Designing a minibinder against a Parcubacteria archease domain

The target is an archease domain-containing protein from the Parcubacteria group: MTDQGFEILEHTADLRIKAWGKTKEELFKNALRGMAYVQKEEARIKKQESRITKKVQVKSTDMTALLIDFLSEVLTQSQINRVVFFDANFKAFSDTPSADSGQVELEAEIEGIKVDEFDEDIKAVTYHEAEVKQNPEGVYETKIVFDI

The starting binder is: SEELLREMRALVARAQRGQIGLPEMERQHDRLSDEFGRFLKEFHRAMDDGDLGDLDREDAEADARRLFDAKQAESKAYLDVAEADARERAARGQ

In silico complex, binder last:
Amino acid sequence: MTDQGFEILEHTADLRIKAWGKTKEELFKNALRGMAYVQKEEARIKKQESRITKKVQVKSTDMTALLIDFLSEVLTQSQINRVVFFDANFKAFSDTPSADSGQVELEAEIEGIKVDEFDEDIKAVTYHEAEVKQNPEGVYETKIVFDI
Amino acid sequence: SEELLREMRALVARAQRGQIGLPEMERQHDRLSDEFGRFLKEFHRAMDDGDLGDLDREDAEADARRLFDAKQAESKAYLDVAEADARERAARGQ
């Protein structure tokens, strides 16, 4: 048993994951790892290749939107640069809407490796069934549905 | 392609104005998703081959980003139409 913070859910028409974390930042990291796993299956030993880092800044109306917009931006950079991003280091992470903008926001450095091709070409990260909430044990979780 | 971008944006606009029902939205979503998938494969091939026509790599990447953003907006619009349909069906007891 490993607590990797995500799992792939079986479905007939789309690809879904469930992601979780003890903190919202851990949830976001684990959701990113789940997306990376879909893009290029697991434990890709190639993680010792040249590392690529990029900056991401995202603002959204609520935490669920922030997660989806974060993953969407990572996906865009991933497809443009052909990099599987498997980690994030959050430099700023606001989970309370600011008085000025009414938005939550994050700033992260994302880290990945260049690939020749993806196992799955994810077309979009959707809002379908996404809802960041705490379970009875206080762990943050959500489902994420990918358009493939 | 500029045509795909315009089509996705037009579909989003129809959805936002409430001018499309779920059956038609689903057909257009499926069609445009297939076209987008073909765009992705061609984009990666063109970048590998350097076959960018008159564009440099930076311009090609900027064009691609516009398409990625439009596809994300289209996927969101599709969900919004599906949710509106579900609420309407629930209100009718179906």

All structures here are computed, and each change's effect is inferred from a prediction rather than measured.

What happens when the binder takes p.His29Asn, p.Ser33Lys and p.Gln72Phe? His29 grazes target Asp147, Ser33 makes a backbone hydrogen bond with target Lys123, and Gln72 hydrogen-bonds to target Ser72 and the Val125 backbone. The modelled interface deteriorates sharply. Lys33 gains a salt bridge to target Asp147, but Asn29 loses touch and Phe72 offers only packing, perhaps a poor exchange for polar bonds.

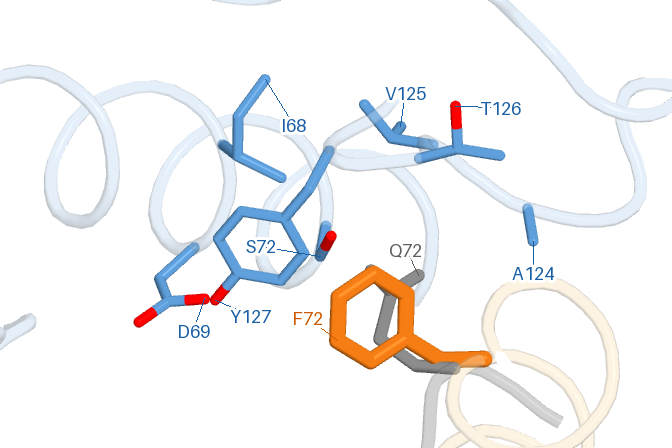
The p.Gln72Phe change near target Ser72, Val125 and Tyr127, with the old side chain gray, the new one orange and the target blue. Dashes in these pictures mark polar contacts in a single prediction; the description keeps to bonds found in a majority of the models.

How do p.Phe36Tyr, p.Asp48Ser and p.Lys76Leu fare? Phe36 rests on target Lys123, Asp48 pairs with target Arg82, and Lys76 lies against target Tyr127. The set is predicted to be neutral and is not kept. Tyr36 preserves its packing while Ser48 and Leu76 barely reach the target, so the Arg82 salt bridge seems dispensable.

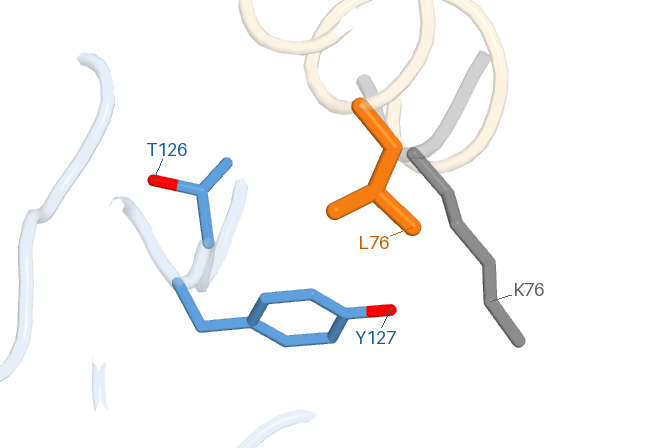
The p.Lys76Leu change beside target Thr126 and Tyr127.

What about p.Ser33Gly, p.Lys71Gln and p.Lys76Phe? Besides the contacts already described for Ser33 and Lys76, these involve Lys71, which packs against target Lys123 and pairs with Asp147. They are predicted to be tolerated, without gain. Gln71 gives up the salt bridge and Gln72 loses its backbone bond, but Phe76 covers target Thr126 and Tyr127 and His29 bonds to target Asp147, possibly compensating.

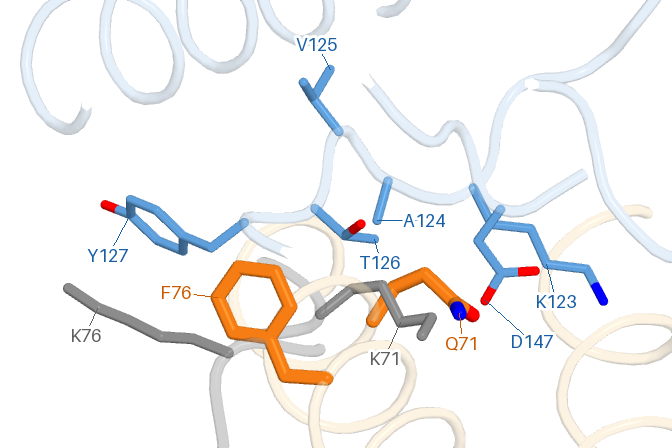
The p.Lys76Phe and p.Lys71Gln changes near target Lys123, Tyr127 and Asp147.

Where do p.Leu40Gln, p.His44Arg and p.Met47Ile lead, all in the binder's second helix? Leu40 brushes target Gln79 and Asp121, His44 hydrogen-bonds with the target's Gln79 backbone and Arg82, and Met47 has no steady partner. The calculation strongly disfavors them and finds no reliable pose. Placing arginine beside target Arg82 could cause repulsion, though this change is not isolated.

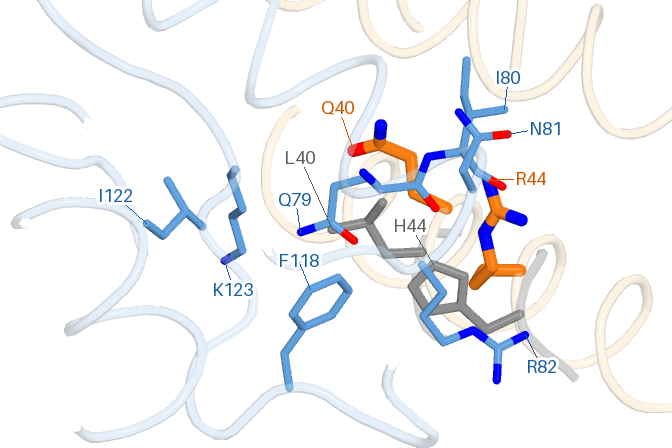
The p.His44Arg and p.Leu40Gln changes, overlaid on the earlier pose near target Gln79 and Arg82.

And in the third helix, what of p.Gln72Met, p.Ser75Lys, p.Lys76Ile and p.Leu79Trp? Gln72 makes its polar bonds, Ser75 skims target Ala124, Thr126 and Asp147, Lys76 meets target Tyr127, and Leu79 lies on target Tyr127 and His128. This candidate is far inferior by the score. Lys75 pairs with target Asp14 and Asp147 and Trp79 finds new packing, but these apparently cannot offset the costs, which may include Gln72's hydrogen bonds.

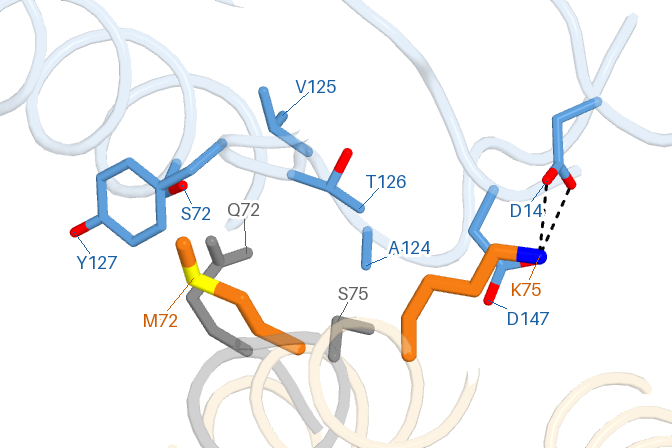
The p.Gln72Met and p.Ser75Lys changes near target Asp14, Ser72 and Asp147.

What does p.Phe36Leu do alone, replacing the ring that rests on target Lys123? It is predicted to be neutral, so the starting design stays. Leucine packs against the same lysine, suggesting that nonpolar contact suffices without an aromatic ring.

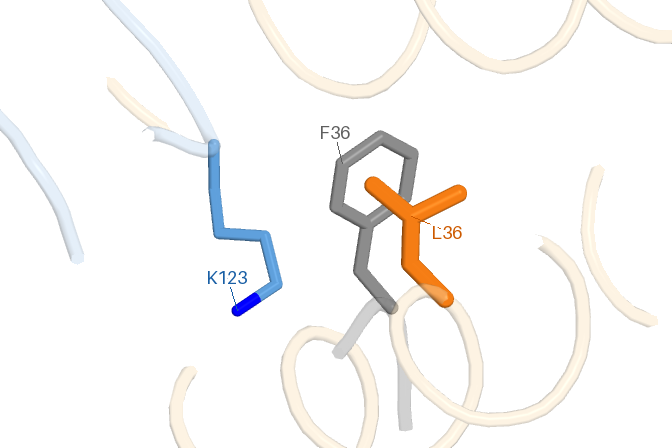
The p.Phe36Leu change beside target Lys123.

How does the binder respond to p.Ser33Asn, p.Leu40Tyr and p.Asp48Ala? These alter the bond to target Lys123, the light touch on target Gln79 and Asp121, and the bridge to target Arg82. They are predicted to be very damaging. Tyr40 presses on target Gln79, while Phe36 leaves target Lys123 and His44 loses its bond to target Arg82. Since Asp48 was replaceable earlier, crowding by tyrosine is a plausible cause.

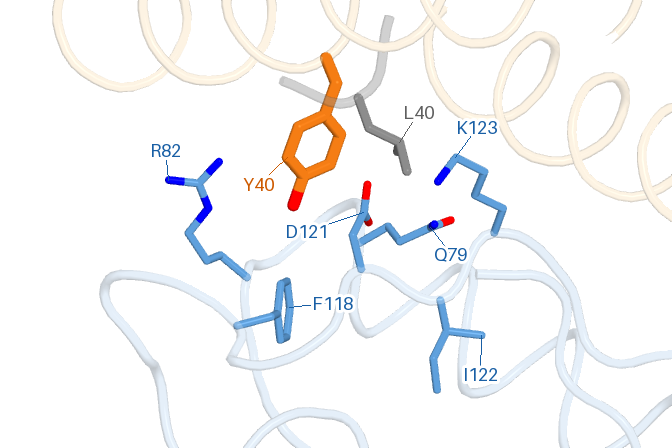
The p.Leu40Tyr change near target Gln79, Asp121 and Lys123.

What follows from p.Lys41Pro, p.Phe43Leu and p.Gln72Met? Lys41 pairs with target Asp121, Phe43 packs against target Ile80, and Gln72 bonds to target Ser72 and Val125. The modelled interface deteriorates. Pro41 loses the salt bridge and may distort its helix, Leu43 leaves target Ile80, and Met72 packs without hydrogen bonding. Any of these could contribute.

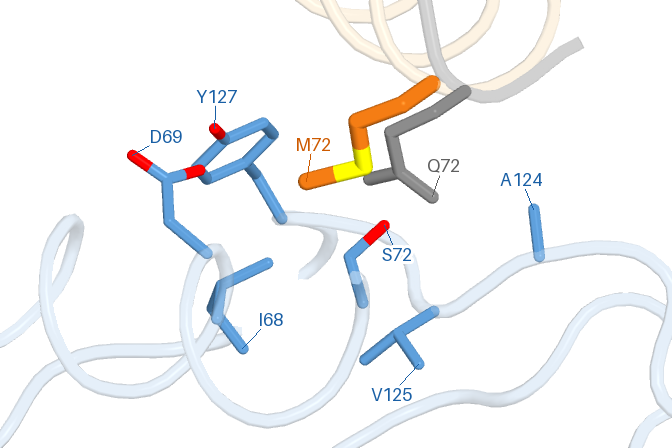
The p.Gln72Met change near target Ser72, Val125 and Tyr127.

What if p.Gln72Asn simply shortens the amide side chain that bonds to target Ser72 and Val125? The change is predicted to be deleterious. Asn72 only grazes target Ser72, Thr76 and Ala124 and makes neither bond, so reach seems to matter alongside polarity.

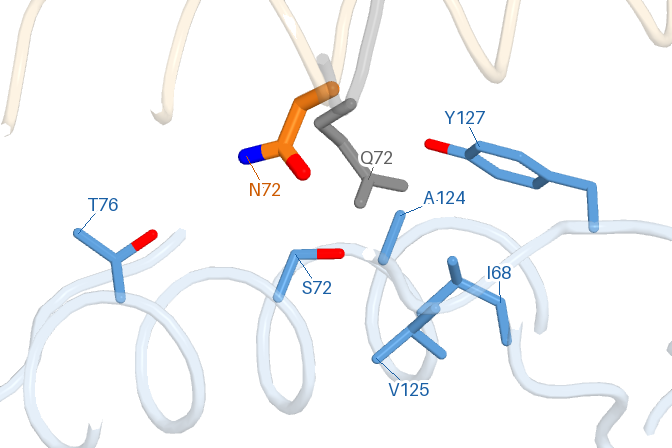
The p.Gln72Asn change near target Ser72, Thr76 and Val125.

How do p.Phe36Val, p.Leu40Pro, p.His44Phe and p.Arg65Gln combine? The first three replace residues facing target Lys123, Gln79 and Arg82, while Arg65 pairs with target Glu73 and packs against Thr76. The calculation heavily disfavors the candidate, yielding no dependable pose. Proline may break the helix, and phenylalanine cannot supply histidine's side-chain hydrogen bonding.

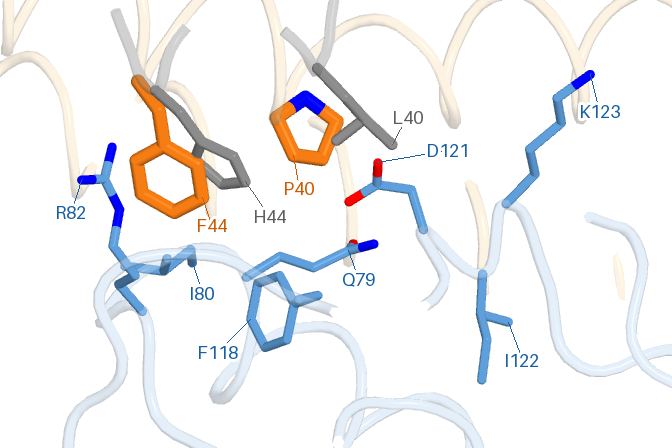
The p.His44Phe and p.Leu40Pro changes, overlaid on the earlier pose near target Gln79 and Arg82.

What does p.Phe68Tyr do to the third-helix ring lying on target Thr76, Gln79 and Ile80? It is predicted to be beneficial and gives the best design so far. Tyr68 packs against target Leu75, Thr76, Gln79 and Lys123 and hydrogen-bonds to the Ile122 backbone. The added hydroxyl probably anchors the ring between the target's helix and its neighboring strand.

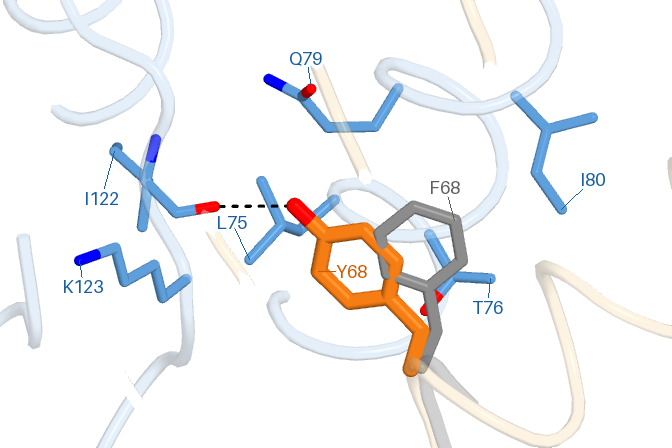
The p.Phe68Tyr change among target Leu75, Thr76, Gln79 and Ile122.

From there, what do p.His29Asn, p.Phe36Tyr, p.Tyr68Phe and p.Gln72Leu bring? His29 skims target Asp147, Phe36 rests on target Lys123, and Tyr68 and Gln72 both bond to the target's backbone. The candidate is much inferior by the score. Tyr36 keeps its contact, but Phe68 and Leu72 can only pack, and their missing hydrogen bonds likely explain much of the drop.

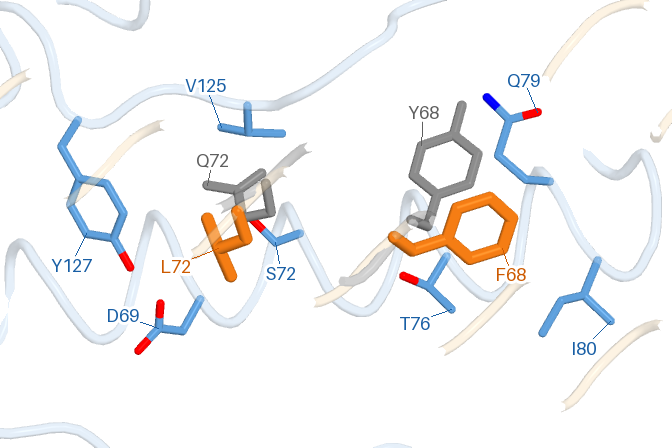
The p.Tyr68Phe and p.Gln72Leu changes near target Ser72, Gln79 and Val125.

What comes of p.Leu40Tyr, p.His44Gln, p.Lys71Glu and p.Leu79Phe? The old residues respectively brush target Gln79, bond around target Gln79 and Arg82, pair with target Asp147, and cover target Thr126 and His128. The set is predicted to be damaging. Gln44 retains hydrogen bonds and Phe79 packs broadly, but the pose shifts. Tyr40 may crowd target Gln79, and Glu71 may be repelled by target Asp147.

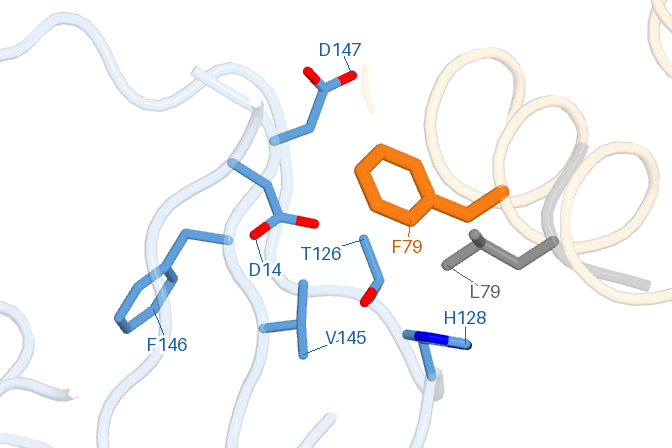
The p.Leu79Phe change near target Thr126, His128 and Val145.

How about p.Gln28Glu, p.Glu42Ser and p.Glu61Gln, where only Glu61 has a steady partner, target Ile80? The modelled interface improves, and all three join Tyr68 in the best design so far. Gln61 still packs against target Ile80 and the others remain out of contact, so the contacts do not explain the gain.

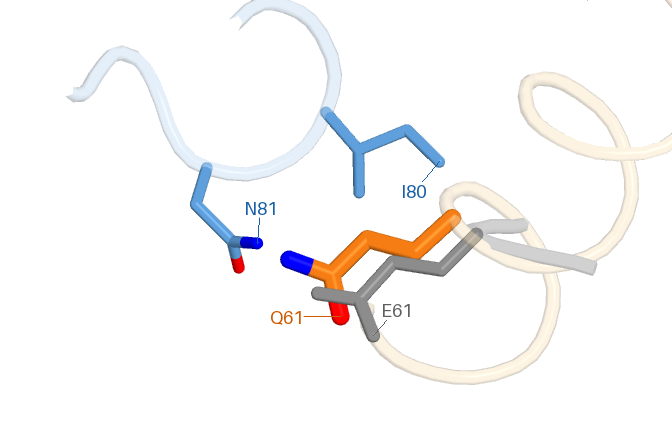
The p.Glu61Gln change beside target Ile80 and Asn81.

What is the effect of p.Leu40Phe, p.Asp48Pro, p.Ala64Gly and p.Lys71Ile? Leu40 lightly meets target Gln79, Asp121 and Ile122, Ala64 grazes target Ile80, and Asp48 and Lys71 form salt bridges with target Arg82 and Asp147. The set is predicted to be severely deleterious, with no trustworthy pose. Proline and glycine may destabilize the helices, and a ring at binder position 40 may fit poorly.

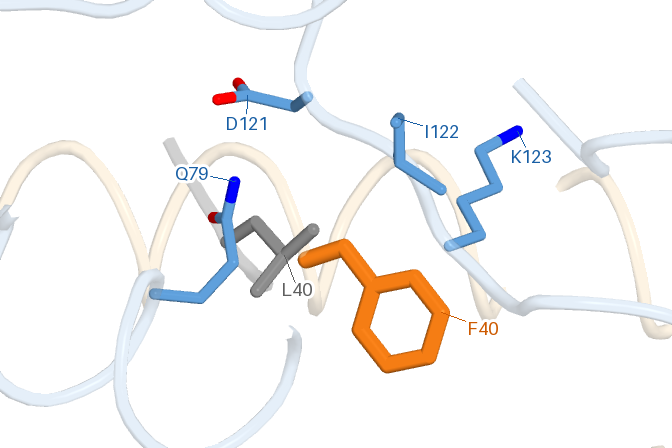
The p.Leu40Phe change, overlaid on the earlier pose near target Gln79, Asp121 and Ile122.

How do p.Phe36Lys, p.Asp48Gly, p.Tyr68Phe and p.Leu79Met compare? The old side chains respectively engage target Lys123, Arg82, the Ile122 backbone with nearby residues, and Tyr127 with His128. The calculation disfavors the candidate. Lys36 bonds to target Gln79 and Asp121, but Gly48 loses contact and both Phe68 and Gln72 lack their bonds to the target's backbone, which probably outweighs that gain.

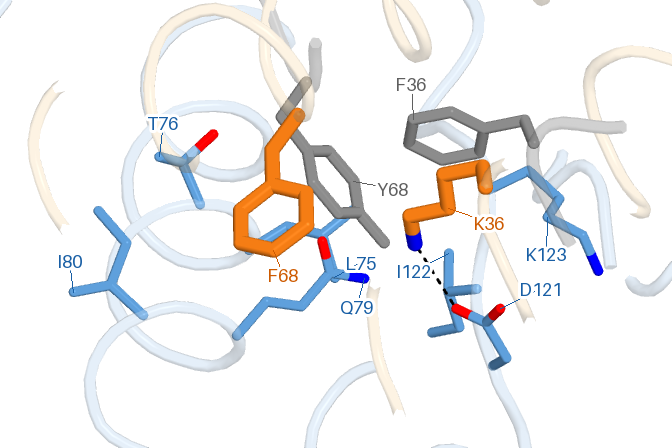
The p.Tyr68Phe and p.Phe36Lys changes near target Gln79, Asp121 and Ile122.

What do p.Phe39Trp, p.Tyr78Glu, p.Leu79Phe and p.Glu83Gln accomplish? Of these residues, only Leu79 steadily touches the target, at Tyr127 and His128. The set is predicted to be advantageous and is carried forward whole. Glu78 hydrogen-bonds to target His128, Phe79 keeps leucine's partners, and Leu40 settles against target Asp121. These contacts may help, but no single change can be credited, and Phe79 also appeared in a disfavored candidate.

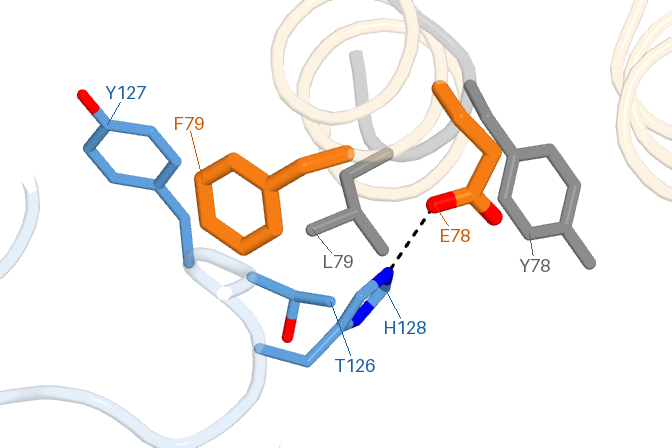
The p.Leu79Phe and p.Tyr78Glu changes near target Tyr127 and His128.

What happens with p.Asp48Lys, p.Ala64Ser, p.Arg65Ile and p.Lys76Ser? Asp48 and Arg65 pair with target Arg82 and Glu73, Ala64 and Arg65 pack against target Ile80, and Lys76 lies on target Tyr127. The modelled interface deteriorates greatly, leaving no credible pose. Lys48 may repel target Arg82, while Ile65 cannot form a salt bridge.

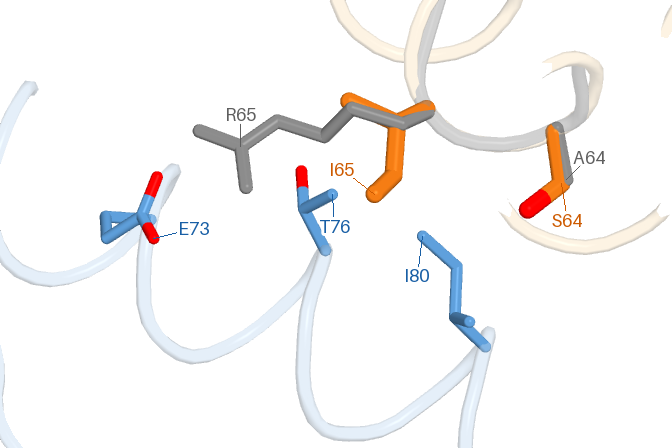
The p.Arg65Ile and p.Ala64Ser changes, overlaid on the earlier pose near target Glu73, Thr76 and Ile80.

The best design overall, predicted to be far superior to the start, carries p.Gln28Glu, p.Phe39Trp, p.Glu42Ser, p.Glu61Gln, p.Phe68Tyr, p.Tyr78Glu, p.Leu79Phe and p.Glu83Gln: SEELLREMRALVARAQRGQIGLPEMEREHDRLSDEFGRWLKSFHRAMDDGDLGDLDREDAQADARRLYDAKQAESKAEFDVAQADARERAARGQ

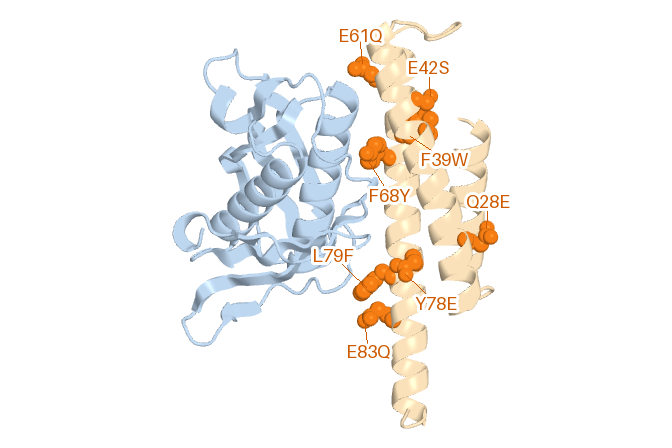
The final complex, with the target pale blue, the binder pale orange and changed side chains as orange spheres.

The predictions favor a binder that combines packing with hydrogen bonds to the target's backbone. Single changes support tyrosine at binder position 68, reaching target Ile122, and glutamine at 72, reaching target Ser72 and Val125. Grouped changes suggest keeping His44 by target Gln79 and Arg82, Arg65 opposite target Glu73, and Phe43 on target Ile80. Binder Glu78 and Phe79 appear to suit the patch around target His128. Position 36 accepts phenylalanine, tyrosine or leucine against target Lys123, and position 76 is also permissive.

The calculations argue against shortening Gln72 or making it nonpolar and, less directly, against replacing Leu40, putting proline in the helices, or setting like charges opposite target Arg82 and Asp147. Extra salt bridges alone do not ensure a better predicted interface.